The target is a transcription regulator PadR N-terminal domain-containing protein from Solirubrobacterales.

Target sequence: MPDRSTRDAVAQAAPLPEAQAAAGARGGGRAAGGGDPLVGELRRAGLLPALVLHLLADDRSYGNQLMDRVTEVTAGLVTVNPNTMYPLLRDLEARGLIAGEWEHPERRSRRFYRRTAAGAQEHERLRAALEPRLAAVAAAVTRLQAELDLEPGPGLPPSRP

Starting binder: SEERKERLIRELDERMEPLRRRVEENGISSLEEAIAIVQEAAAVVQEFLAEAGRDSELKDYGNQMYEEFRELAAAALQ

Here is the predicted structure of the unmutated complex.
């Protein structure tokens, strides 16, 4: 297996242009590595592996579906392109945290993944690491709203028990 | 259609095979060389993905093929 730094160097130097064009078409938002520092801190704490392991808890899924679901559960705050998702899935599989299988072995159409028992344990570890950072982000947002005399935006659903 | 999907997959496989053979037969002696051949593979896969449109099976196939090729090139550099 090639080491991680070699894989990263090759991946960074030769991204698929389709992912770049799609990001630009949706409003130029999400250049790799250039995003919101708060999101960047969450990513370094394992946000993407945690979301993938969460989404694979009950049902199998494949790469394109996982990318869509990450966007949905983060309300668009986090989007993931194929140049990020597929290497992540390969790493999680190599570490035994997920298991993959082809939908049709002879045809090789889609590769479905399921979370393993080791993946569930890693998910709990990542949740614990993310908890204080998510709490800090939430507190910072509340503090900024108060400092700027802002209220939650119109049209937000009511928060009720 | 199913016939169109099979044609696109076959064409991708046929275009990727010479690149795979170049890596396996010649090896890779530098990171620059690895990047160059992966860039050639990226162009091939990107054309396939453009034909794939929103088809989830074709998109997953192309992305898996590209990731596998990047791993092959990185391994050959080791």
């Amino acid at each position: 297996m090639p080491d991680r730094s070699t894989r990263d160097a090759v991946a960074q130097a030769a991204p698929l242009p389709e992912a770049q064009a799609a990001a630009g078409a949706r409003g130029g938002g999400r250049a790799a590595g250039g995003g919101d520092p708060l999101v960047g801190e969450l990513r370094r704490a394992g946000l993407l592996p945690a979301l993938v392991l969460h989404l694979l808890a009950d049902d199998r899924s494949y790469g394109n579906q996982l990318m869509d679901r990450v966007t949905e559960v983060t309300a668009g705050l986090v989007t993931v392109n194929p140049n990020t998702m597929y290497p992540l899935l390969r790493d999680l599989e190599a570490r035994g945290l997920i298991a993959g299988e082809w939908e049709h072995p002879e045809r090789r159409s889609r590769r479905f993944y399921r979370r393993t028992a080791a993946g569930a344990q890693e998910h709990e570890r990542l949740r614990a690491a993310l908890e204080p950072r998510l709490a800090a982000v939430a507190a910072a947002v509340t503090r900024l709203q108060a400092e700027l005399d802002l209220e939650p935006g119109p049209g937000l659903p009511p928060s009720r028990p | 259609s199913e016939e169109r999907k099979e044609r696109l997959i076959r064409e991708l496989d046929e275009r990727m095979e010479p690149l795979r053979r170049r890596v396996e037969e010649n090896g890779i002696s530098s990171l620059e060389e690895a990047i160059a051949i992966v860039q050639e593979a990226a162009a091939v896969v990107q054309e396939f993905l453009a034909e794939a449109g929103r088809d989830s099976e074709l998109k997953d196939y192309g992305n898996q093929m590209y990731e596998e090729f990047r791993e092959l090139a990185a391994a050959a550099l080791q």

Every structure and binding outcome here is a computer prediction, not a measurement.

## Round 1: positions 56 and 63

Problem: Does changing the binder's serine 56 to aspartate and asparagine 63 to tyrosine reduce affinity?

Solution: No, predicted affinity rises sharply, and this variant becomes the parent. Both residues sit on the binder's third helix. Asp56 still rests against target Tyr62 and adds hydrogen bonds to it and Asn64. Tyr63 keeps target Pro82 and Tyr86, while its longer side chain reaches Leu16 and hydrogen-bonds to Glu18. Either change could be responsible.

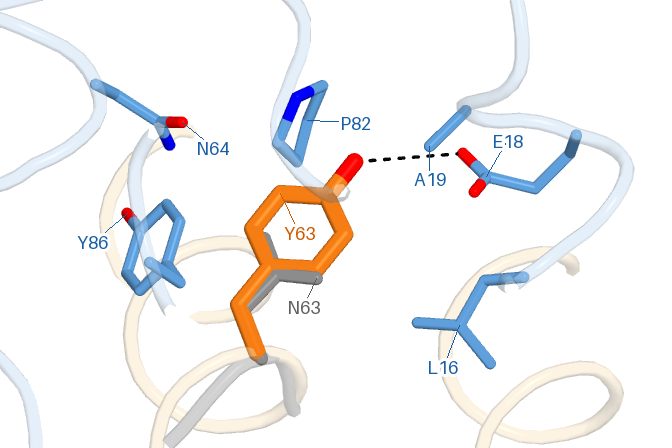
Asparagine 63 to tyrosine, old side chain gray and new orange, with target residues including Leu16, Glu18 and Tyr86 in blue. These views use one predicted model apiece and draw its polar contacts as dashes; the discussion ignores those that don't recur across predictions.

## Round 2: positions 57 and 74

Problem: What is the expected effect of glutamate 57 to aspartate and alanine 74 to aspartate?

Solution: Binding is expected to diminish, so the parent stays. Asp57 gains a salt bridge with target Arg110 but loses the one with Arg107 and a hydrogen bond to Ser109, perhaps for lack of reach. Asp74 settles against target Arg7, which alanine only grazed.

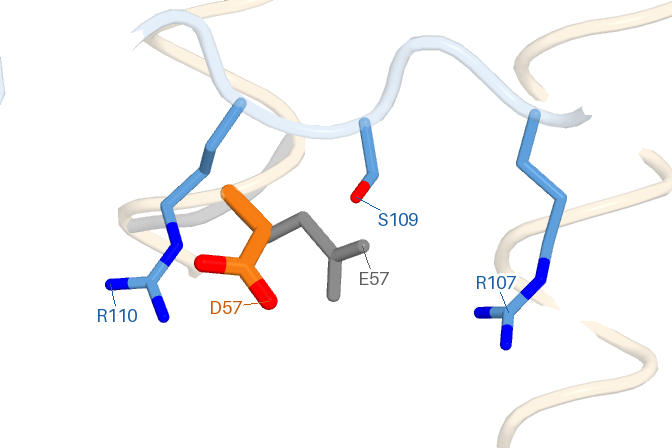
Glutamate 57 to aspartate, with target Arg107, Ser109 and Arg110.

## Round 3: positions 61 and 63

Problem: Do tyrosine 61 to phenylalanine and tyrosine 63 to tryptophan strengthen binding?

Solution: No, predicted binding weakens. Phe61 keeps target Arg108 but leaves Ser109. Trp63 adds target Ala19 and Asn83 but gives up the Glu18 hydrogen bond, and the binder's Asp56 loses its bond to target Asn64. The extra ring surface apparently does not compensate.

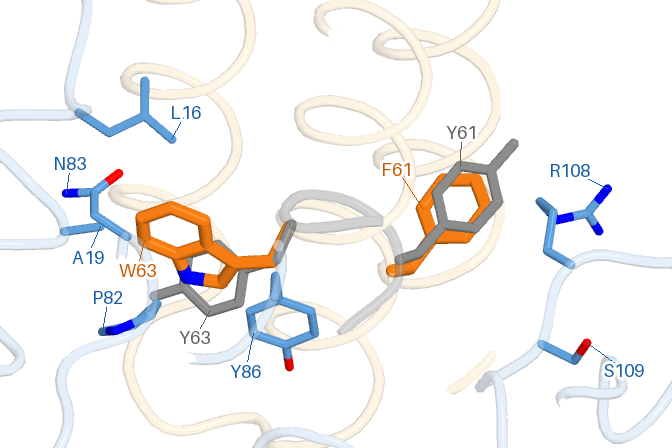
Tyrosine 61 to phenylalanine and tyrosine 63 to tryptophan, with target Leu16, Tyr86 and Arg108.

## Round 4: positions 56 and 60

Problem: How do aspartate 56 to glutamate and aspartate 60 to valine affect binding strength?

Solution: Predicted strength falls steeply, and the model cannot place the binder reliably. In the parent, Asp60 hydrogen-bonds to target Tyr86 and the Arg111 backbone, which valine's side chain cannot do. Glutamate's extra length may also upset the bonds Asp56 makes.

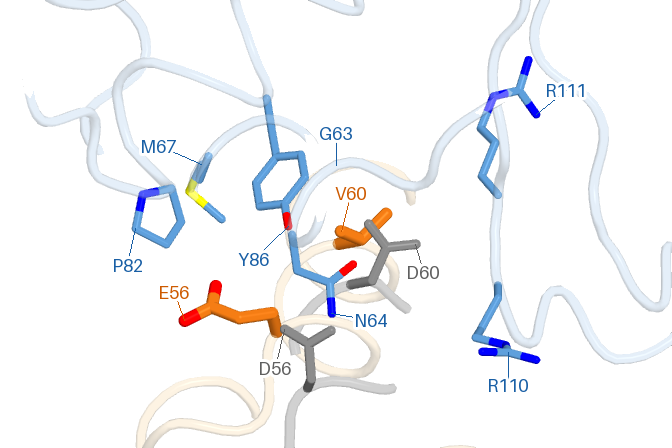
Aspartate 56 to glutamate and aspartate 60 to valine, with target Asn64, Tyr86 and Arg111.

## Round 5: positions 65 and 71

Problem: Methionine 65 to proline with glutamate 71 to threonine: keep or toss?

Solution: Toss; predicted binding is much worse, with no trustworthy pose. The parent's Met65 touches target Trp102, and its Glu71 touches target Arg90. Proline lacks the backbone hydrogen a helix needs, so it may distort the main binding helix.

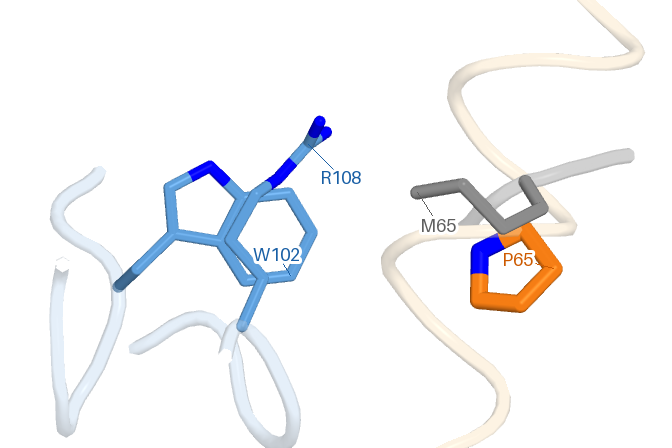
Methionine 65 to proline, laid onto the parent's pose, with target Trp102 and Arg108.

## Round 6: positions 57 and 68

Problem: Is glutamate 57 to alanine with glutamate 68 to leucine better, worse or a tie?

Solution: Far worse, by prediction. Ala57 retains only target Arg110, losing Arg107 and Ser109. Leu68 gives up a salt bridge with target Arg108 and finds no lasting partner. Removing two acids beside this arginine-rich loop is the likely cost.

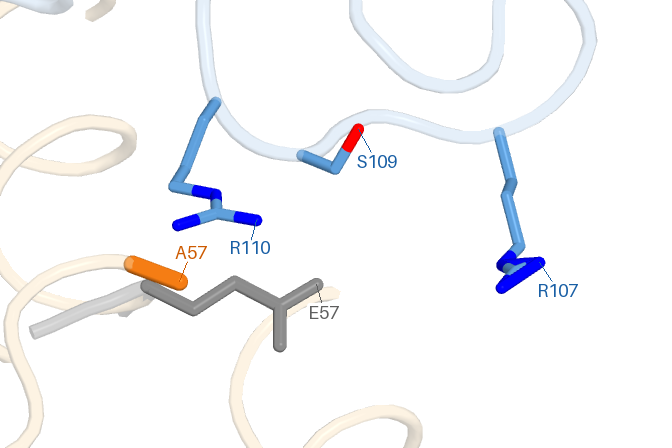
Glutamate 57 to alanine, with target Arg107, Ser109 and Arg110.

## Round 7: positions 49 and 65

Problem: Do leucine 49 to lysine and methionine 65 to tyrosine reduce affinity?

Solution: Yes, predicted affinity drops. On the binder's second helix, Lys49 turns a simple contact with target Glu18 into a salt bridge and hydrogen-bonds to the Pro17 backbone. Tyr65 loses target Trp102. Exposed salt bridges compete with water, so this one may be worth little.

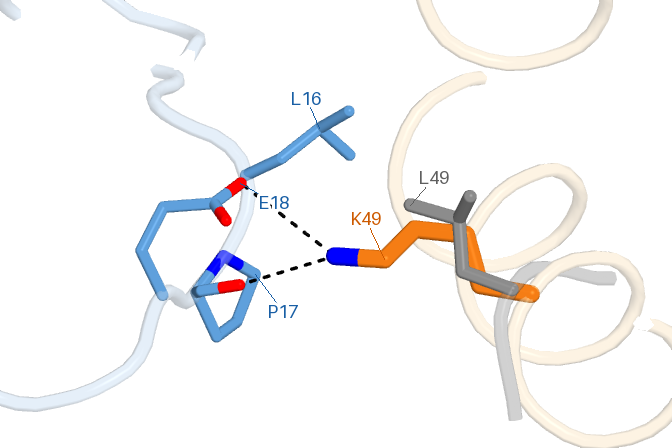
Leucine 49 to lysine, with target Leu16, Pro17 and Glu18.

## Round 8: positions 63 and 65

Problem: What should we expect from tyrosine 63 to phenylalanine and methionine 65 to glutamate?

Solution: Binding is expected to diminish greatly, and the docking is uncertain. Phenylalanine lacks the hydroxyl for bonding to target Glu18, while glutamate puts a charge where methionine lay against target Trp102. Either could contribute.

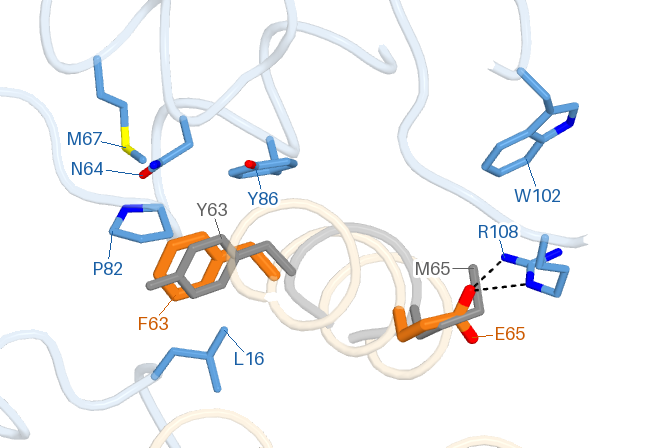
Tyrosine 63 to phenylalanine and methionine 65 to glutamate, with target Leu16, Tyr86 and Trp102.

## Round 9: positions 61 and 74

Problem: Do tyrosine 61 to aspartate and alanine 74 to isoleucine bind more strongly than the parent?

Solution: No, modelled binding is far weaker. Asp61 keeps target Arg108 and Ser109 and adds a salt bridge to the former, while Ile74 fits against target Pro2, Arg7 and Val10. The binder's Glu57 and Met65 each lose a contact, but the contacts hardly explain so large a drop.

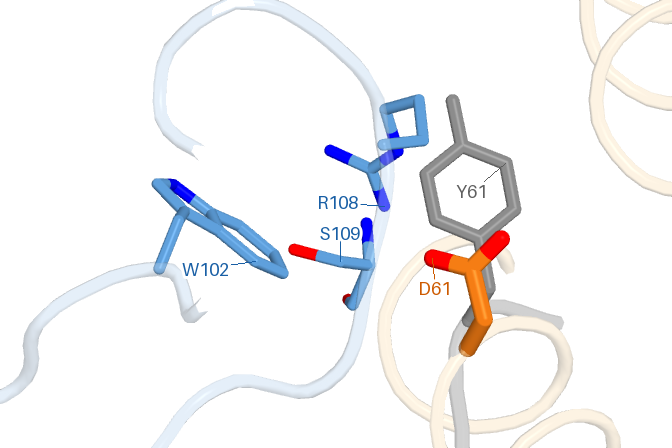
Tyrosine 61 to aspartate, with target Trp102, Arg108 and Ser109.

## Round 10: positions 71 and 78

Problem: What impact do glutamate 71 to phenylalanine and glutamine 78 to tyrosine have?

Solution: Predicted strength is essentially unaffected, and the parent stays. Phe71 keeps target Arg90 and adds Pro2 and Arg7. Tyr78, at the binder's tip, leans more firmly on target Pro2. Extra packing against the target's N-terminus seems to earn little.

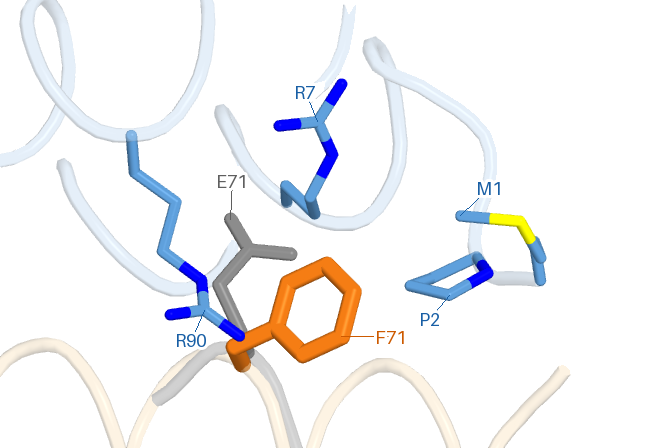
Glutamate 71 to phenylalanine, with target Pro2, Arg7 and Arg90.

## Round 11: positions 42 and 78

Problem: Alanine 42 to leucine with glutamine 78 to arginine: keep or toss?

Solution: Either; predicted binding is about the same, and neither change is carried forward. Leu42 presses on target Ala14 and Leu16, but the binder's Val45 loses Leu16, so one contact may just replace another. Arg78 finds no consistent partner.

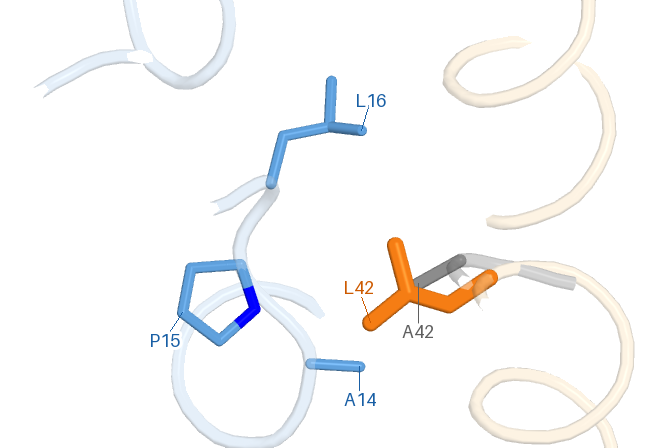
Alanine 42 to leucine, with target Ala14, Pro15 and Leu16.

## Round 12: positions 49 and 63

Problem: Better, worse or tie for leucine 49 to tyrosine with tyrosine 63 to valine?

Solution: Much worse in the model, with no dependable complex. Valine is probably too short to span target Leu16, Pro82 and Tyr86 as the ring did. A bulkier residue 49 beside target Glu18 may also interfere.

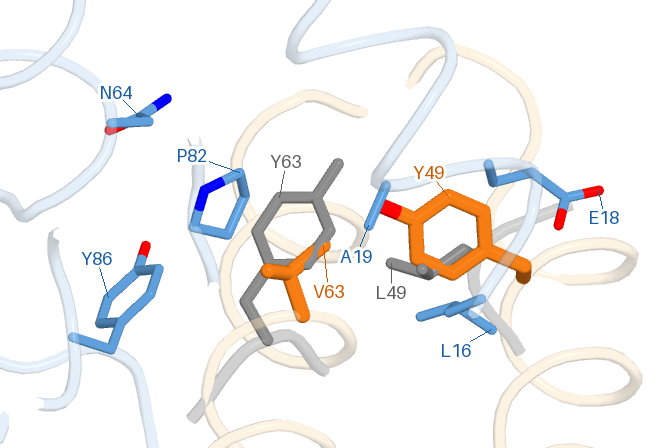
Leucine 49 to tyrosine and tyrosine 63 to valine, with target Leu16, Glu18 and Tyr86.

## Round 13: positions 63 and 68

Problem: Do tyrosine 63 to phenylalanine and glutamate 68 to arginine reduce affinity?

Solution: Yes, predicted affinity falls. Phe63 keeps the ring's packing but loses the bond to target Glu18. Arg68 trades a salt bridge with target Arg108 for likely repulsion from Arg90 and Arg111. Since Phe63 docks here, it probably does not explain round 8 alone.

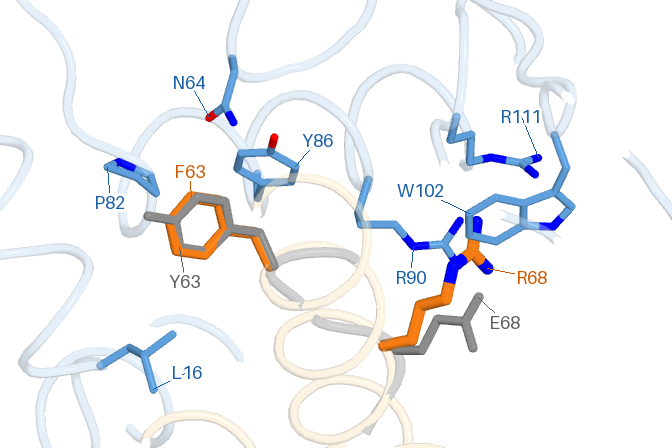
Tyrosine 63 to phenylalanine and glutamate 68 to arginine, with target Tyr86, Arg90 and Arg111.

## Round 14: positions 67 and 75

Problem: What is the expected effect of glutamate 67 to leucine and alanine 75 to tyrosine?

Solution: Binding is expected to diminish sharply, and no convincing pose emerges. The parent's Glu67 lies against target Tyr86 and Pro87, where branched leucine may fit poorly. Ala75 has no regular target contact, but a large ring there could also intrude.

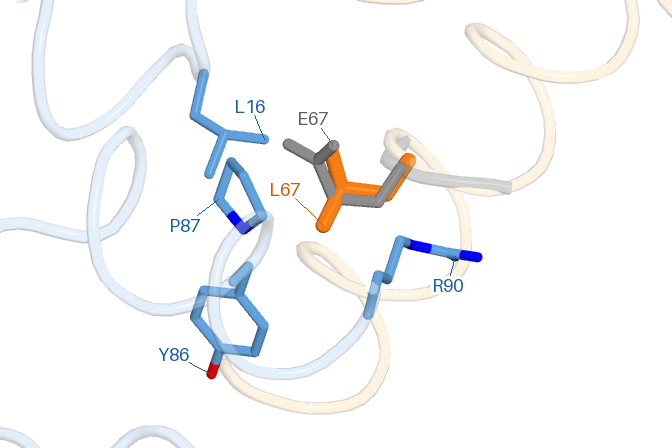
Glutamate 67 to leucine, with target Tyr86, Pro87 and Arg90.

## Round 15: positions 64 and 78

Problem: Do glutamine 64 to methionine and glutamine 78 to tyrosine strengthen binding?

Solution: No, predicted binding weakens greatly. Met64 keeps target Tyr86, Trp102 and Arg111 but loses glutamine's hydrogen bond to Tyr113. Tyr78 touches target Pro2 as in round 10, where it was tolerated, so suspicion falls on methionine.

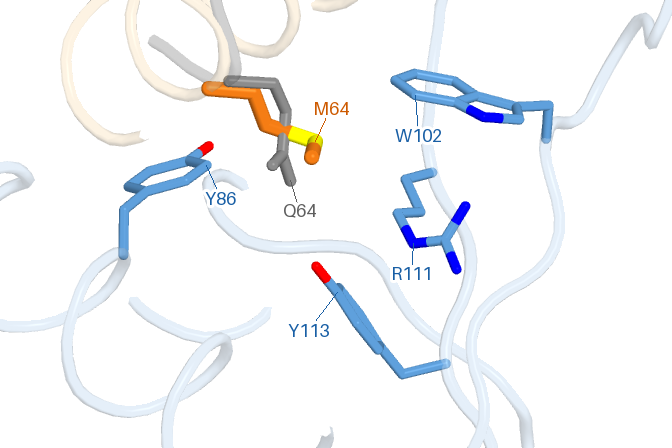
Glutamine 64 to methionine, with target Tyr86, Trp102, Arg111 and Tyr113.

## Round 16: positions 35 and 64

Problem: How do isoleucine 35 to valine and glutamine 64 to leucine affect binding strength?

Solution: Predicted strength increases, giving a new parent. Val35 keeps target Ala13. Leu64 touches the same three target residues as methionine and also lacks the Tyr113 bond, so that bond appears dispensable. Leucine's shape may suit this aromatic pocket better, though valine could share the credit. Target Trp102 also exchanges the binder's Met65 for its Tyr61.

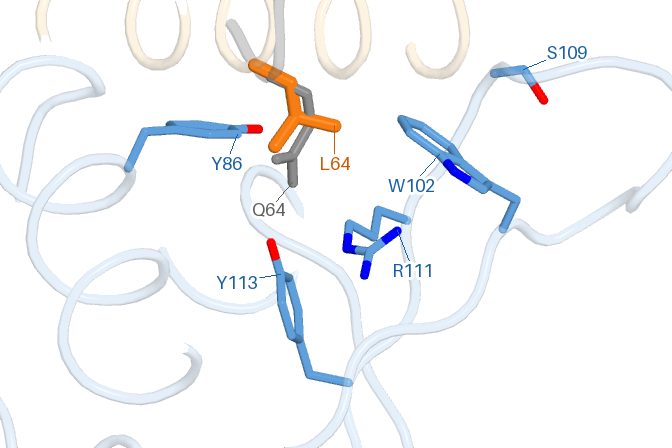
Glutamine 64 to leucine, with target Tyr86, Trp102, Arg111 and Tyr113.

## Round 17: positions 67 and 71

Problem: Glutamate 67 to alanine with glutamate 71 to aspartate: keep or toss?

Solution: Keep; predicted binding improves. Ala67 still touches target Tyr86 and Pro87, suggesting that a small side chain is enough there. Asp71 retains the parent's salt bridge with target Arg90 and adds another with Arg7.

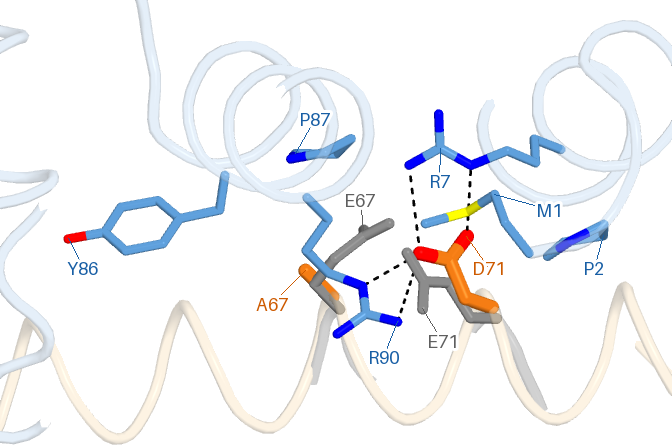
Glutamate 67 to alanine and glutamate 71 to aspartate, with target Arg7, Tyr86, Pro87 and Arg90.

## What this target wants

The best design combines the changes from rounds 1, 16 and 17, and is predicted to bind far better than the start.

Final binder: SEERKERLIRELDERMEPLRRRVEENGISSLEEAVAIVQEAAAVVQEFLAEAGRDDELKDYGYLMYAEFRDLAAAALQ

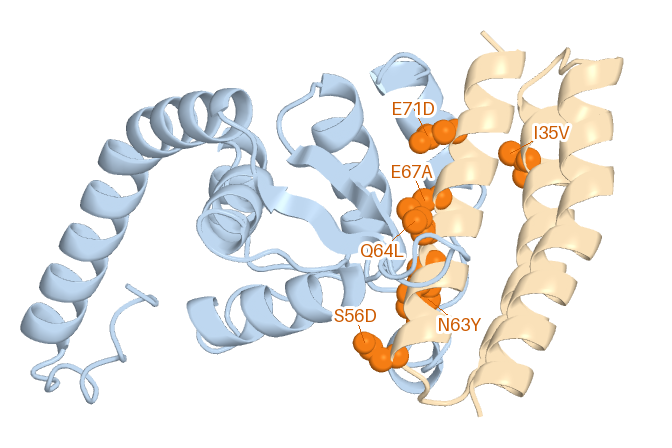
The final complex, target pale blue and binder pale orange, with changed side chains as orange spheres.

The predictions favor an interface carried by the binder's third helix, although paired changes leave individual credit uncertain. They favor acids at the target's polar and basic sites: Asp56 for Tyr62 and Asn64, Glu57 for Arg107 and Ser109, Asp60 for Tyr86 and the Arg111 backbone, and Asp71 for Arg7 and Arg90.

Around target Tyr86, they favor tyrosine at binder position 63, leucine at 64 and alanine at 67, with Tyr61 against target Trp102 and Arg108. Tyr63 no longer bonds to target Glu18 in the final model, so its packing may matter more. Small hydrophobic residues on the second helix cover target Ala13, Ala14 and Leu16.

The predictions disfavor proline within the binding helix, removing the acids at binder positions 57 and 60, positive charge at 68, and replacing either tyrosine at 61 or 63. Added bulk at 42, 71 or 78 brings no predicted gain.